# Interface edits in a minibinder against a Sphingomonas DUF6894 protein

A tryptophan on a target helix offered a broad aromatic surface at the modelled binding site of a DUF6894 domain-containing protein from Sphingomonas. Leucines from the target's strands extended this nonpolar patch, and charged and amide side chains bordered it.

Target sequence: MPRWYFHLYQAGDLLLDPEGVEIADLAEVRTRAVAWARDIIAADARNGALYLDTRLCVADDRGATVLDIAFADAIAVVPGRDTVA

Starting minibinder, 92 residues: SSLEDFRDELREKAKDSPNYAPLYEYVDLVLEGGGDDPDFPLSPDSSDIEEVRRYAEDLRNVDERGFNIPERYLARKAREAAEKRLARLEAQ

Initially, binder helix 4 laid Ile69, Pro70 and Tyr73 across target Leu8, Leu15, Trp36 and Ile40, while helices 1 and 2 met the target helix between Asp39 and Arg46. Each step edited the parent sequence, meaning the best binder so far, and was compared with it. All structures and effects on binding were computed, and would have to be confirmed by experiment.

## 1. Ile69Leu/Tyr73Ala

Ile69Leu/Tyr73Ala was predicted to destabilize the complex severely. Binder Ile69 had rested against target Leu8, Leu15 and Trp36, while Tyr73 had combined nonpolar packing with hydrogen bonds to target Gln10 and Asp44. The variant could not be placed reliably. Losing the ring and hydroxyl was a plausible cause, although the two edits were not separated.

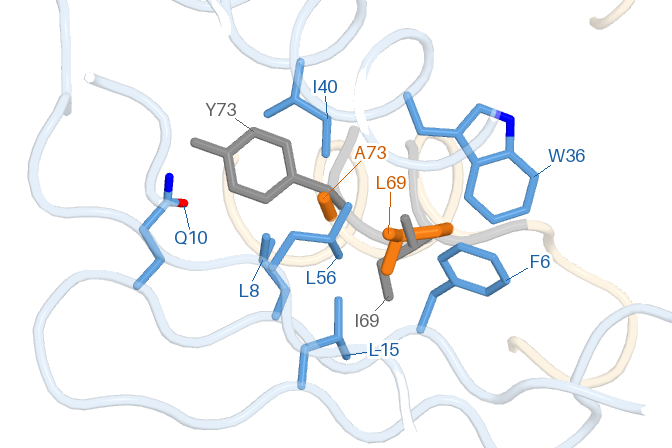
Ile69Leu/Tyr73Ala is shown with old side chains in gray, new ones in orange, and target residues including Leu8, Gln10 and Trp36 in blue. The close-ups each come from a single predicted structure, whose polar contacts are dashed; a bond that most other predictions lack is treated as absent in the text.

## 2. Asn68Gln/Ile69Tyr/Leu74Phe

A less stable complex was predicted for Asn68Gln/Ile69Tyr/Leu74Phe. Binder Asn68 and Ile69 had touched target Trp36, and Leu74 had met target Ala43. All three replacements were larger and may have crowded the interface, but no dependable pose emerged to confirm this.

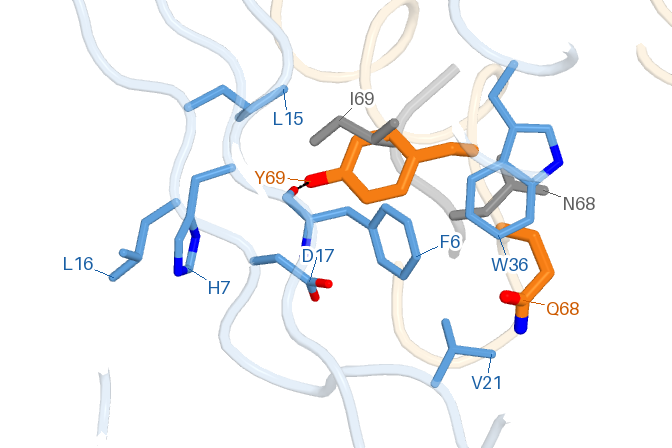
Ile69Tyr and Asn68Gln are shown near target Phe6, Leu15 and Trp36.

## 3. Val30Ile

Val30Ile, in helix 2, was predicted to stabilize the complex and entered the parent sequence. Valine had contacted only target Arg46. Isoleucine also reached target Ala43 and Asn47, with a backbone hydrogen bond to Arg46, so its extra carbon probably filled space against the target helix. Nearby, binder Tyr26 gained a hydrogen bond to target Asn47.

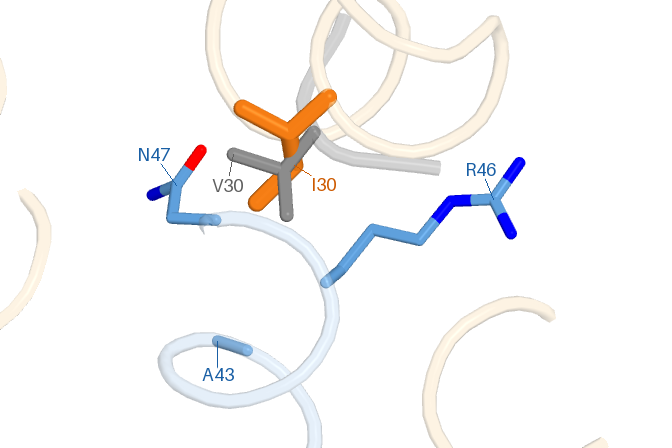
Val30Ile is shown with target Ala43, Arg46 and Asn47.

## 4. Ile30Phe

Ile30Phe was predicted to destabilize the complex greatly. The ring still touched target Arg46 and Asn47, but the Ala43 contact and the backbone bond to Arg46 disappeared, as did binder Tyr26's hydrogen bond. A rigid aromatic group was apparently too bulky to sit between the helices as isoleucine had.

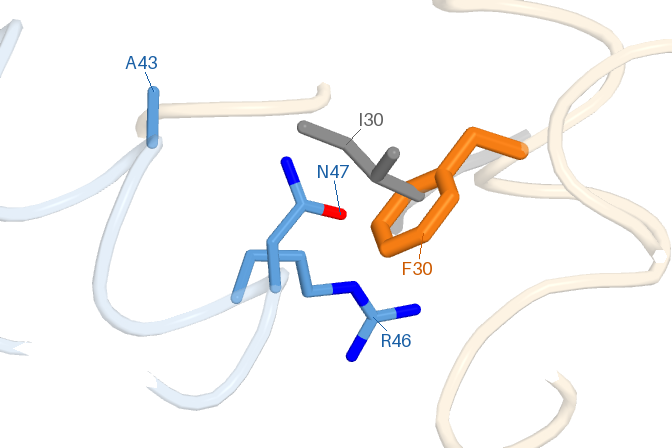
Ile30Phe is drawn beside target Ala43, Arg46 and Asn47.

## 5. Tyr26Val/Arg65Met

For Tyr26Val/Arg65Met, the prediction was strong destabilization. Valine could not reproduce the hydrogen bond from binder Tyr26 to target Asn47, and methionine found no lasting partner where loop residue Arg65 had grazed target Glu19. Binder Gly66 also lost its backbone bond to Glu19, so either edit could have contributed.

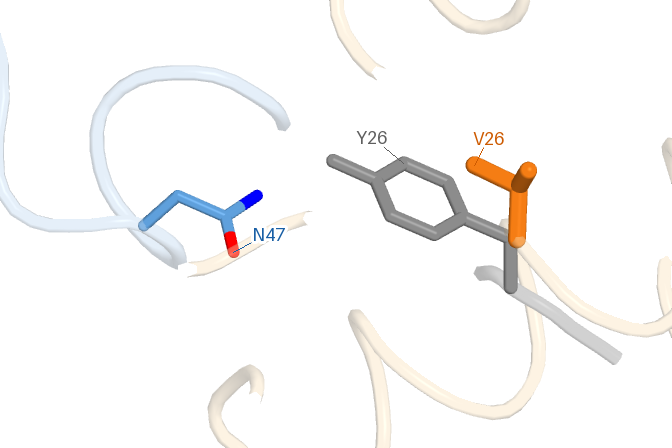
Tyr26Val appears with target Asn47.

## 6. Lys77Gln

Lys77Gln left predicted stability essentially unchanged and was not adopted at this step. The helix 4 lysine had only brushed target Gln10, whereas glutamine formed a hydrogen bond to target Asp44. Such a bond may do little more than repay the cost of removing water from its partners.

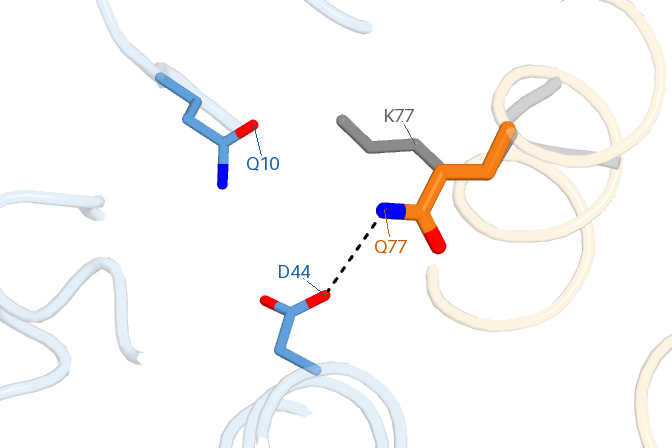
Lys77Gln is shown with target Gln10 and Asp44.

## 7. Tyr26Gln/Arg72Glu/Arg76Gln

Tyr26Gln/Arg72Glu/Arg76Gln was predicted to destabilize the complex markedly. Binder Tyr26 had bonded to target Asn47, and the helix 4 arginines had leaned on target Pro18 and Leu15. Making the binder more negative near an acidic surface may have been unfavorable, but the variant's pose was too uncertain to tell.

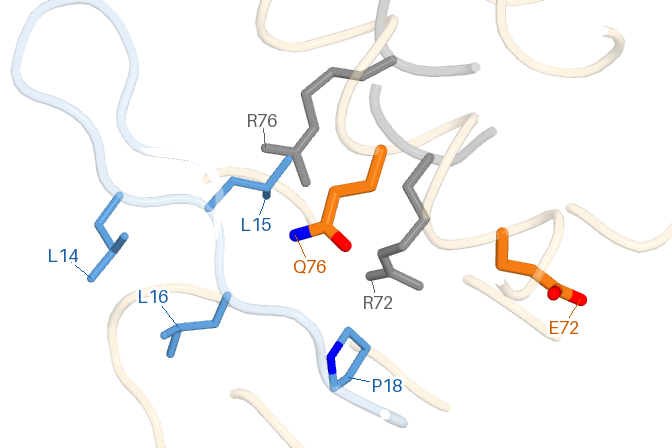
Arg76Gln and Arg72Glu are drawn with target Leu14, Leu15, Leu16 and Pro18.

## 8. Phe6Asn/Gly66Gln

Predicted stability fell with Phe6Asn/Gly66Gln. In helix 1, the new asparagine bonded to target Asp39, which phenylalanine had scarcely reached. However, binder position 66 lost its backbone bond to target Glu19, and Ile69 lost target Leu8 and Leu56. Disturbance of the loop and adjacent packing may have outweighed the new bond.

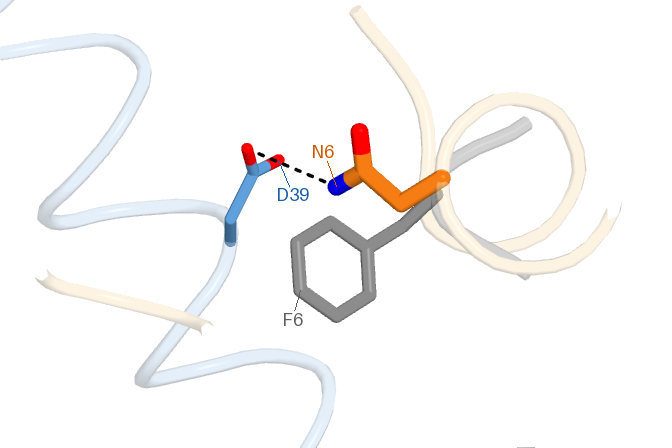
Binder edit Phe6Asn is shown beside target Asp39.

## 9. Ile30Val/Asn68Met/Pro70Ala

Ile30Val/Asn68Met/Pro70Ala was predicted to destabilize the complex sharply. Valine gave up target Ala43 and Asn47, methionine added target Val21 to its Trp36 contact, and alanine kept target Ile40 but lost Trp36 and Asp39. Reversing step 3 probably explained part of the loss, while the other edits' shares remained unknown.

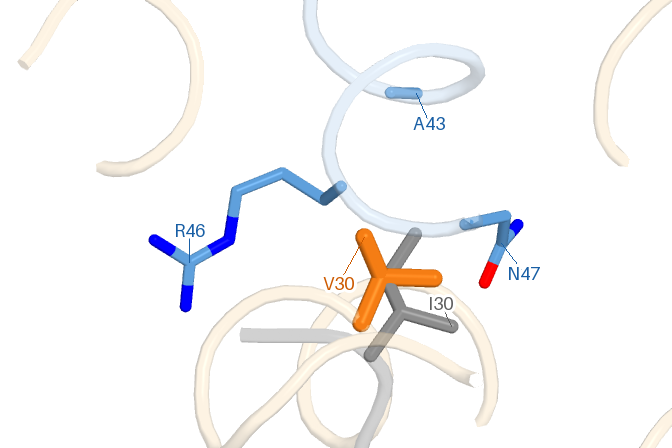
Ile30Val appears with target Ala43, Arg46 and Asn47.

## 10. Tyr73Ile/Leu74Phe

A far less stable complex was predicted for Tyr73Ile/Leu74Phe, and no trustworthy pose was found. Isoleucine could not supply tyrosine's hydrogen bonds to target Gln10 and Asp44, and phenylalanine added bulk where leucine had met target Ala43. Either change might have unseated helix 4.

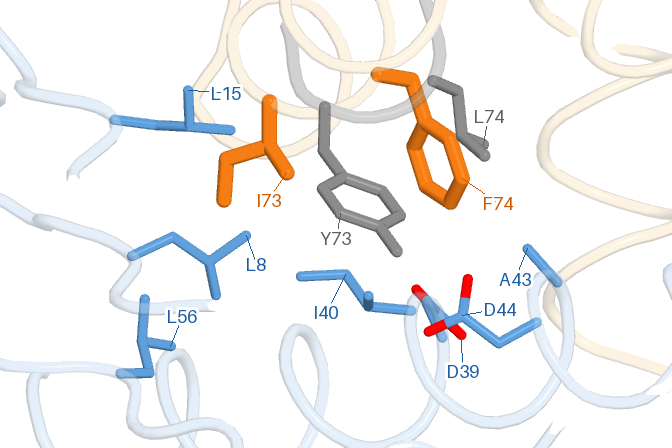
Tyr73Ile/Leu74Phe is shown near target Leu8, Ile40, Ala43 and Asp44.

## 11. Tyr26Leu/Ile30Leu/Arg65Gly

Tyr26Leu/Ile30Leu/Arg65Gly was predicted to destabilize the complex heavily. Binder Leu30 retained target Ala43 and Arg46, but neither new leucine engaged target Asn47, and glycine lost arginine's faint contact with target Glu19. Releasing Asn47 or making the loop more flexible could have been responsible.

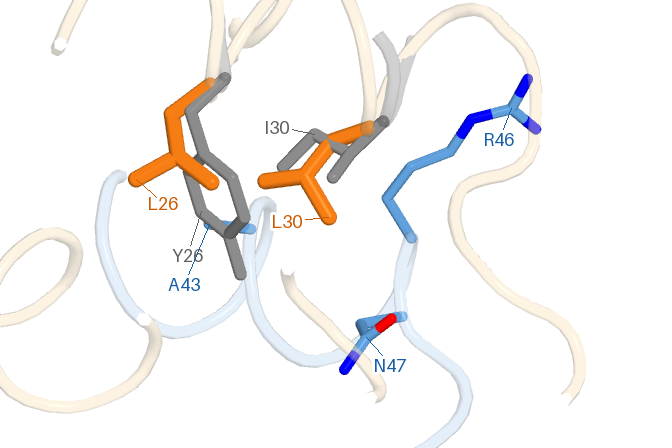
Ile30Leu and Tyr26Leu are drawn with target Ala43, Arg46 and Asn47.

## 12. Ser17Asp/Asn68Ala/Arg85Tyr

Ser17Asp/Asn68Ala/Arg85Tyr brought a large predicted destabilization. Binder positions 17 and 85 had no persistent target contact before or after, and Ala68 still touched target Trp36. Only the contact between binder Ile69 and target Leu56 was lost, which did not readily explain so large an effect.

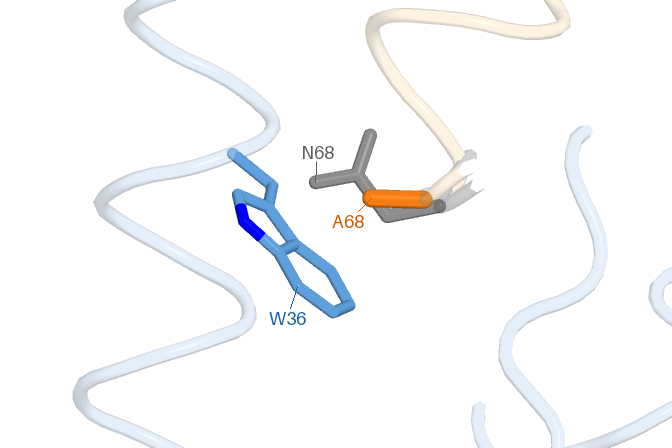
Asn68Ala is shown against target Trp36.

## 13. Leu3Thr/Phe6Trp

Leu3Thr/Phe6Trp was predicted neither to stabilize nor to destabilize the complex appreciably, and the parent sequence stood. Threonine lost leucine's packing against target Ala43 and Arg46, while tryptophan gained target Asp39 and Ala43. Helix 1 seemed to have exchanged one contact patch for another of similar value.

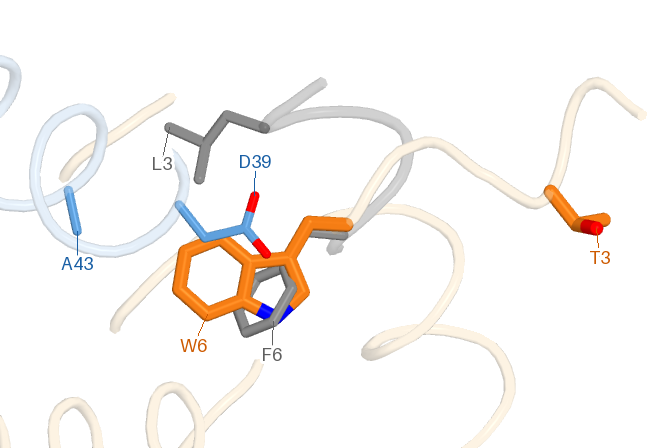
Leu3Thr/Phe6Trp is shown with target Asp39 and Ala43, the old binder superposed on the new pose.

## 14. Tyr73Gly/Leu74Pro/Lys77Arg

Severe destabilization was predicted for Tyr73Gly/Leu74Pro/Lys77Arg, which had no well-defined placement. Glycine removed the side chain that had spanned target Leu8, Gln10, Leu15, Ile40 and Asp44. Glycine and proline also both disfavor helices, so helix 4 itself may have been disrupted.

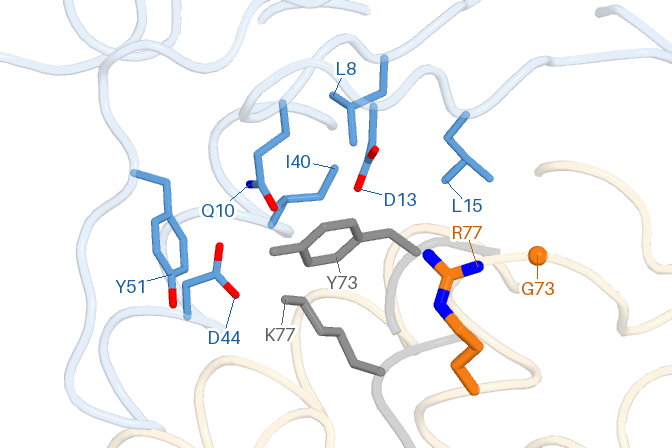
Tyr73Gly and Lys77Arg are shown near target Gln10, Ile40 and Asp44, the variant superposed on the earlier design's pose.

## 15. Leu31Ile/Tyr73Leu

Leu31Ile/Tyr73Leu was predicted to destabilize the complex greatly, again without a reliable pose. Binder Leu31 had bonded to target Arg46 through its backbone, which isoleucine could in principle also do. The tyrosine edit was therefore the likelier cause, suggesting that nonpolar bulk alone was insufficient beside target Gln10 and Asp44.

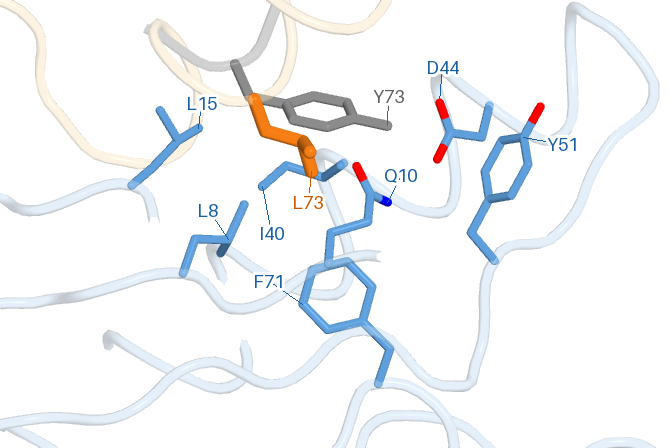
Tyr73Leu appears among target Leu8, Gln10, Ile40 and Asp44.

## 16. Leu31Thr/Pro44Ala/Lys77Gln

Leu31Thr/Pro44Ala/Lys77Gln was predicted to stabilize the complex and was carried forward. Threonine kept the backbone bond to target Arg46, binder loop position 44 still made no regular contact, and glutamine only skimmed target Asp44 and Asn47. Elsewhere, binder Phe6 gained packing against target Asp39, while Pro70 lost it. These contacts offered no clear explanation, and Lys77Gln alone had been neutral.

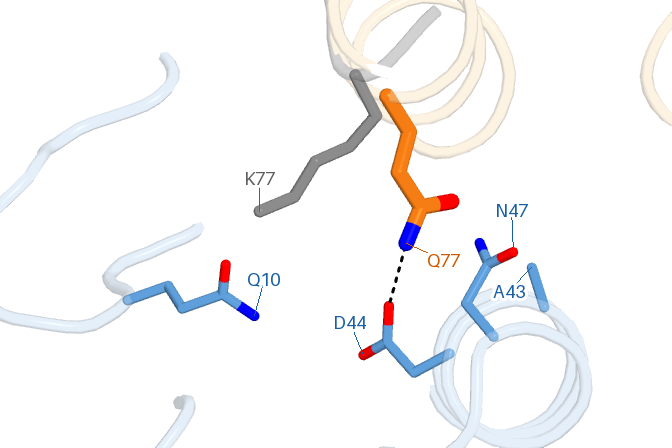
Lys77Gln is drawn with target Gln10, Ala43, Asp44 and Asn47.

## 17. Thr31Gln/Gly66Tyr

With Thr31Gln/Gly66Tyr, predicted stability stayed about level, and neither edit was kept. The backbone bond to target Arg46 survived another side-chain change. Tyrosine replaced glycine's backbone bond to target Glu19 with packing, perhaps compensating as glutamine had not in step 8.

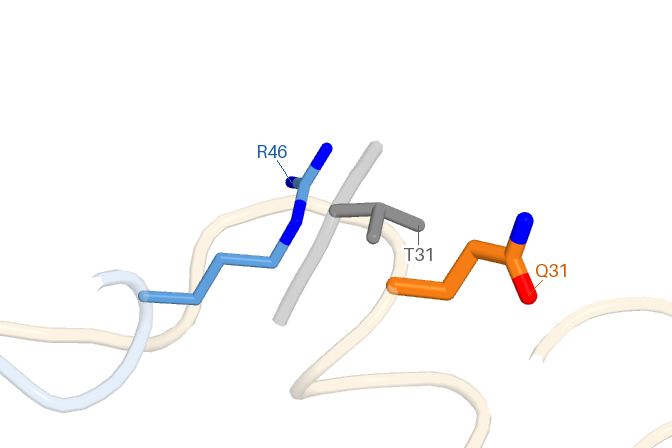
Thr31Gln is shown beside target Arg46.

## 18. Phe67Trp/Leu74Met

A more stable complex was predicted for Phe67Trp/Leu74Met, which became the parent sequence. Methionine settled against target Ala43, which leucine by then hardly reached, and binder Ile69 and Pro70 recovered contacts with target Leu56, Asp39 and Ile40. The loop tryptophan made no sustained target contact. Flexible methionine may have seated helix 4 better, although an indirect contribution from tryptophan could not be excluded.

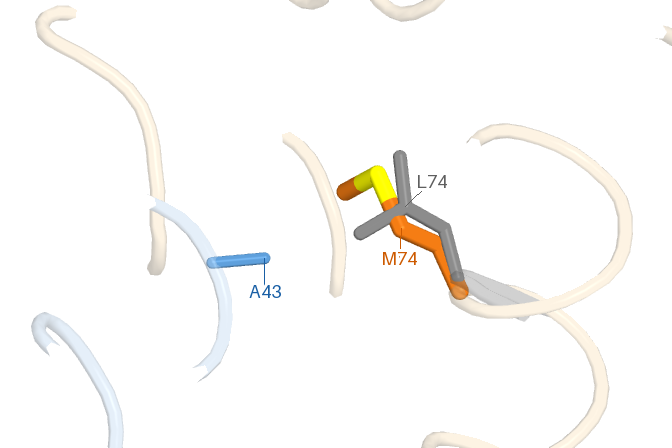
Leu74Met appears with target Ala43.

## 19. Arg65Ser/Pro70Ala

Arg65Ser/Pro70Ala was predicted to stabilize the complex and was retained. Serine, like arginine, made only marginal contact with target Glu19. Alanine kept target Trp36 and Ile40 but released Asp39, against which binder Phe6 and Met74 now packed. This compensation may explain why Pro70Ala fared differently here than in step 9, though neither edit was tested alone.

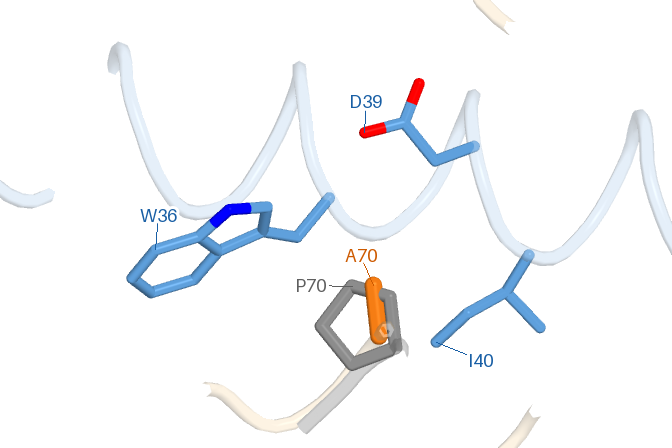
Pro70Ala is shown with target Trp36, Asp39 and Ile40.

## The resulting design and the target's preferences

The best design came from step 19 and carried Val30Ile/Leu31Thr/Pro44Ala/Arg65Ser/Phe67Trp/Pro70Ala/Leu74Met/Lys77Gln. It was predicted to form a far more stable complex than the starting binder, with a confidently modelled interface.

Final sequence: SSLEDFRDELREKAKDSPNYAPLYEYVDLITEGGGDDPDFPLSADSSDIEEVRRYAEDLRNVDESGWNIAERYMARQAREAAEKRLARLEAQ

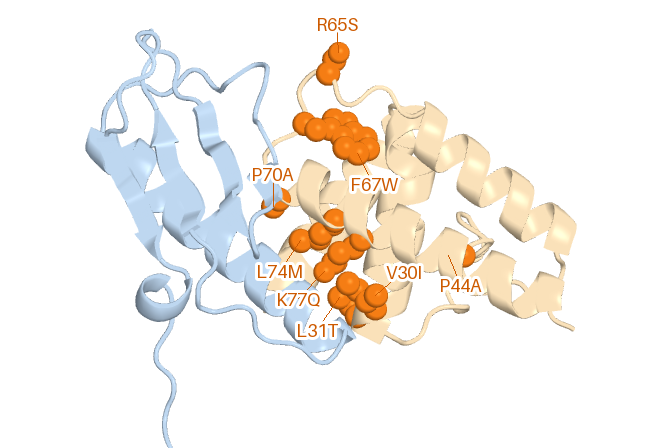
The whole final complex is shown with the target in pale blue, the binder in pale orange, and side chains differing from the start as orange spheres.

The predictions favored a binder helix covering the target's nonpolar patch, with an aliphatic Ile69 against target Phe6, Leu8, Leu15, Trp36 and Leu56, a compact residue at 70, and a flexible methionine at 74 over target Ala43. Binder Tyr73 supplied both a ring for packing and a hydroxyl for target Gln10 and Asp44. At the edges, binder Arg72 formed a salt bridge with target Glu19, and Gln77 bonded to target Asp44. On helix 2, the predictions favored isoleucine at 30, the only gain traced to a single edit, with Tyr26 bonding to target Asn47 and the backbone at 30 and 31 holding target Arg46.

They disfavored phenylalanine or valine at binder position 30, and every combination that replaced Tyr26, Asn68, Ile69 or Tyr73 or put phenylalanine or proline at 74, although those edits were never isolated. An added peripheral hydrogen bond was not by itself enough to raise predicted stability.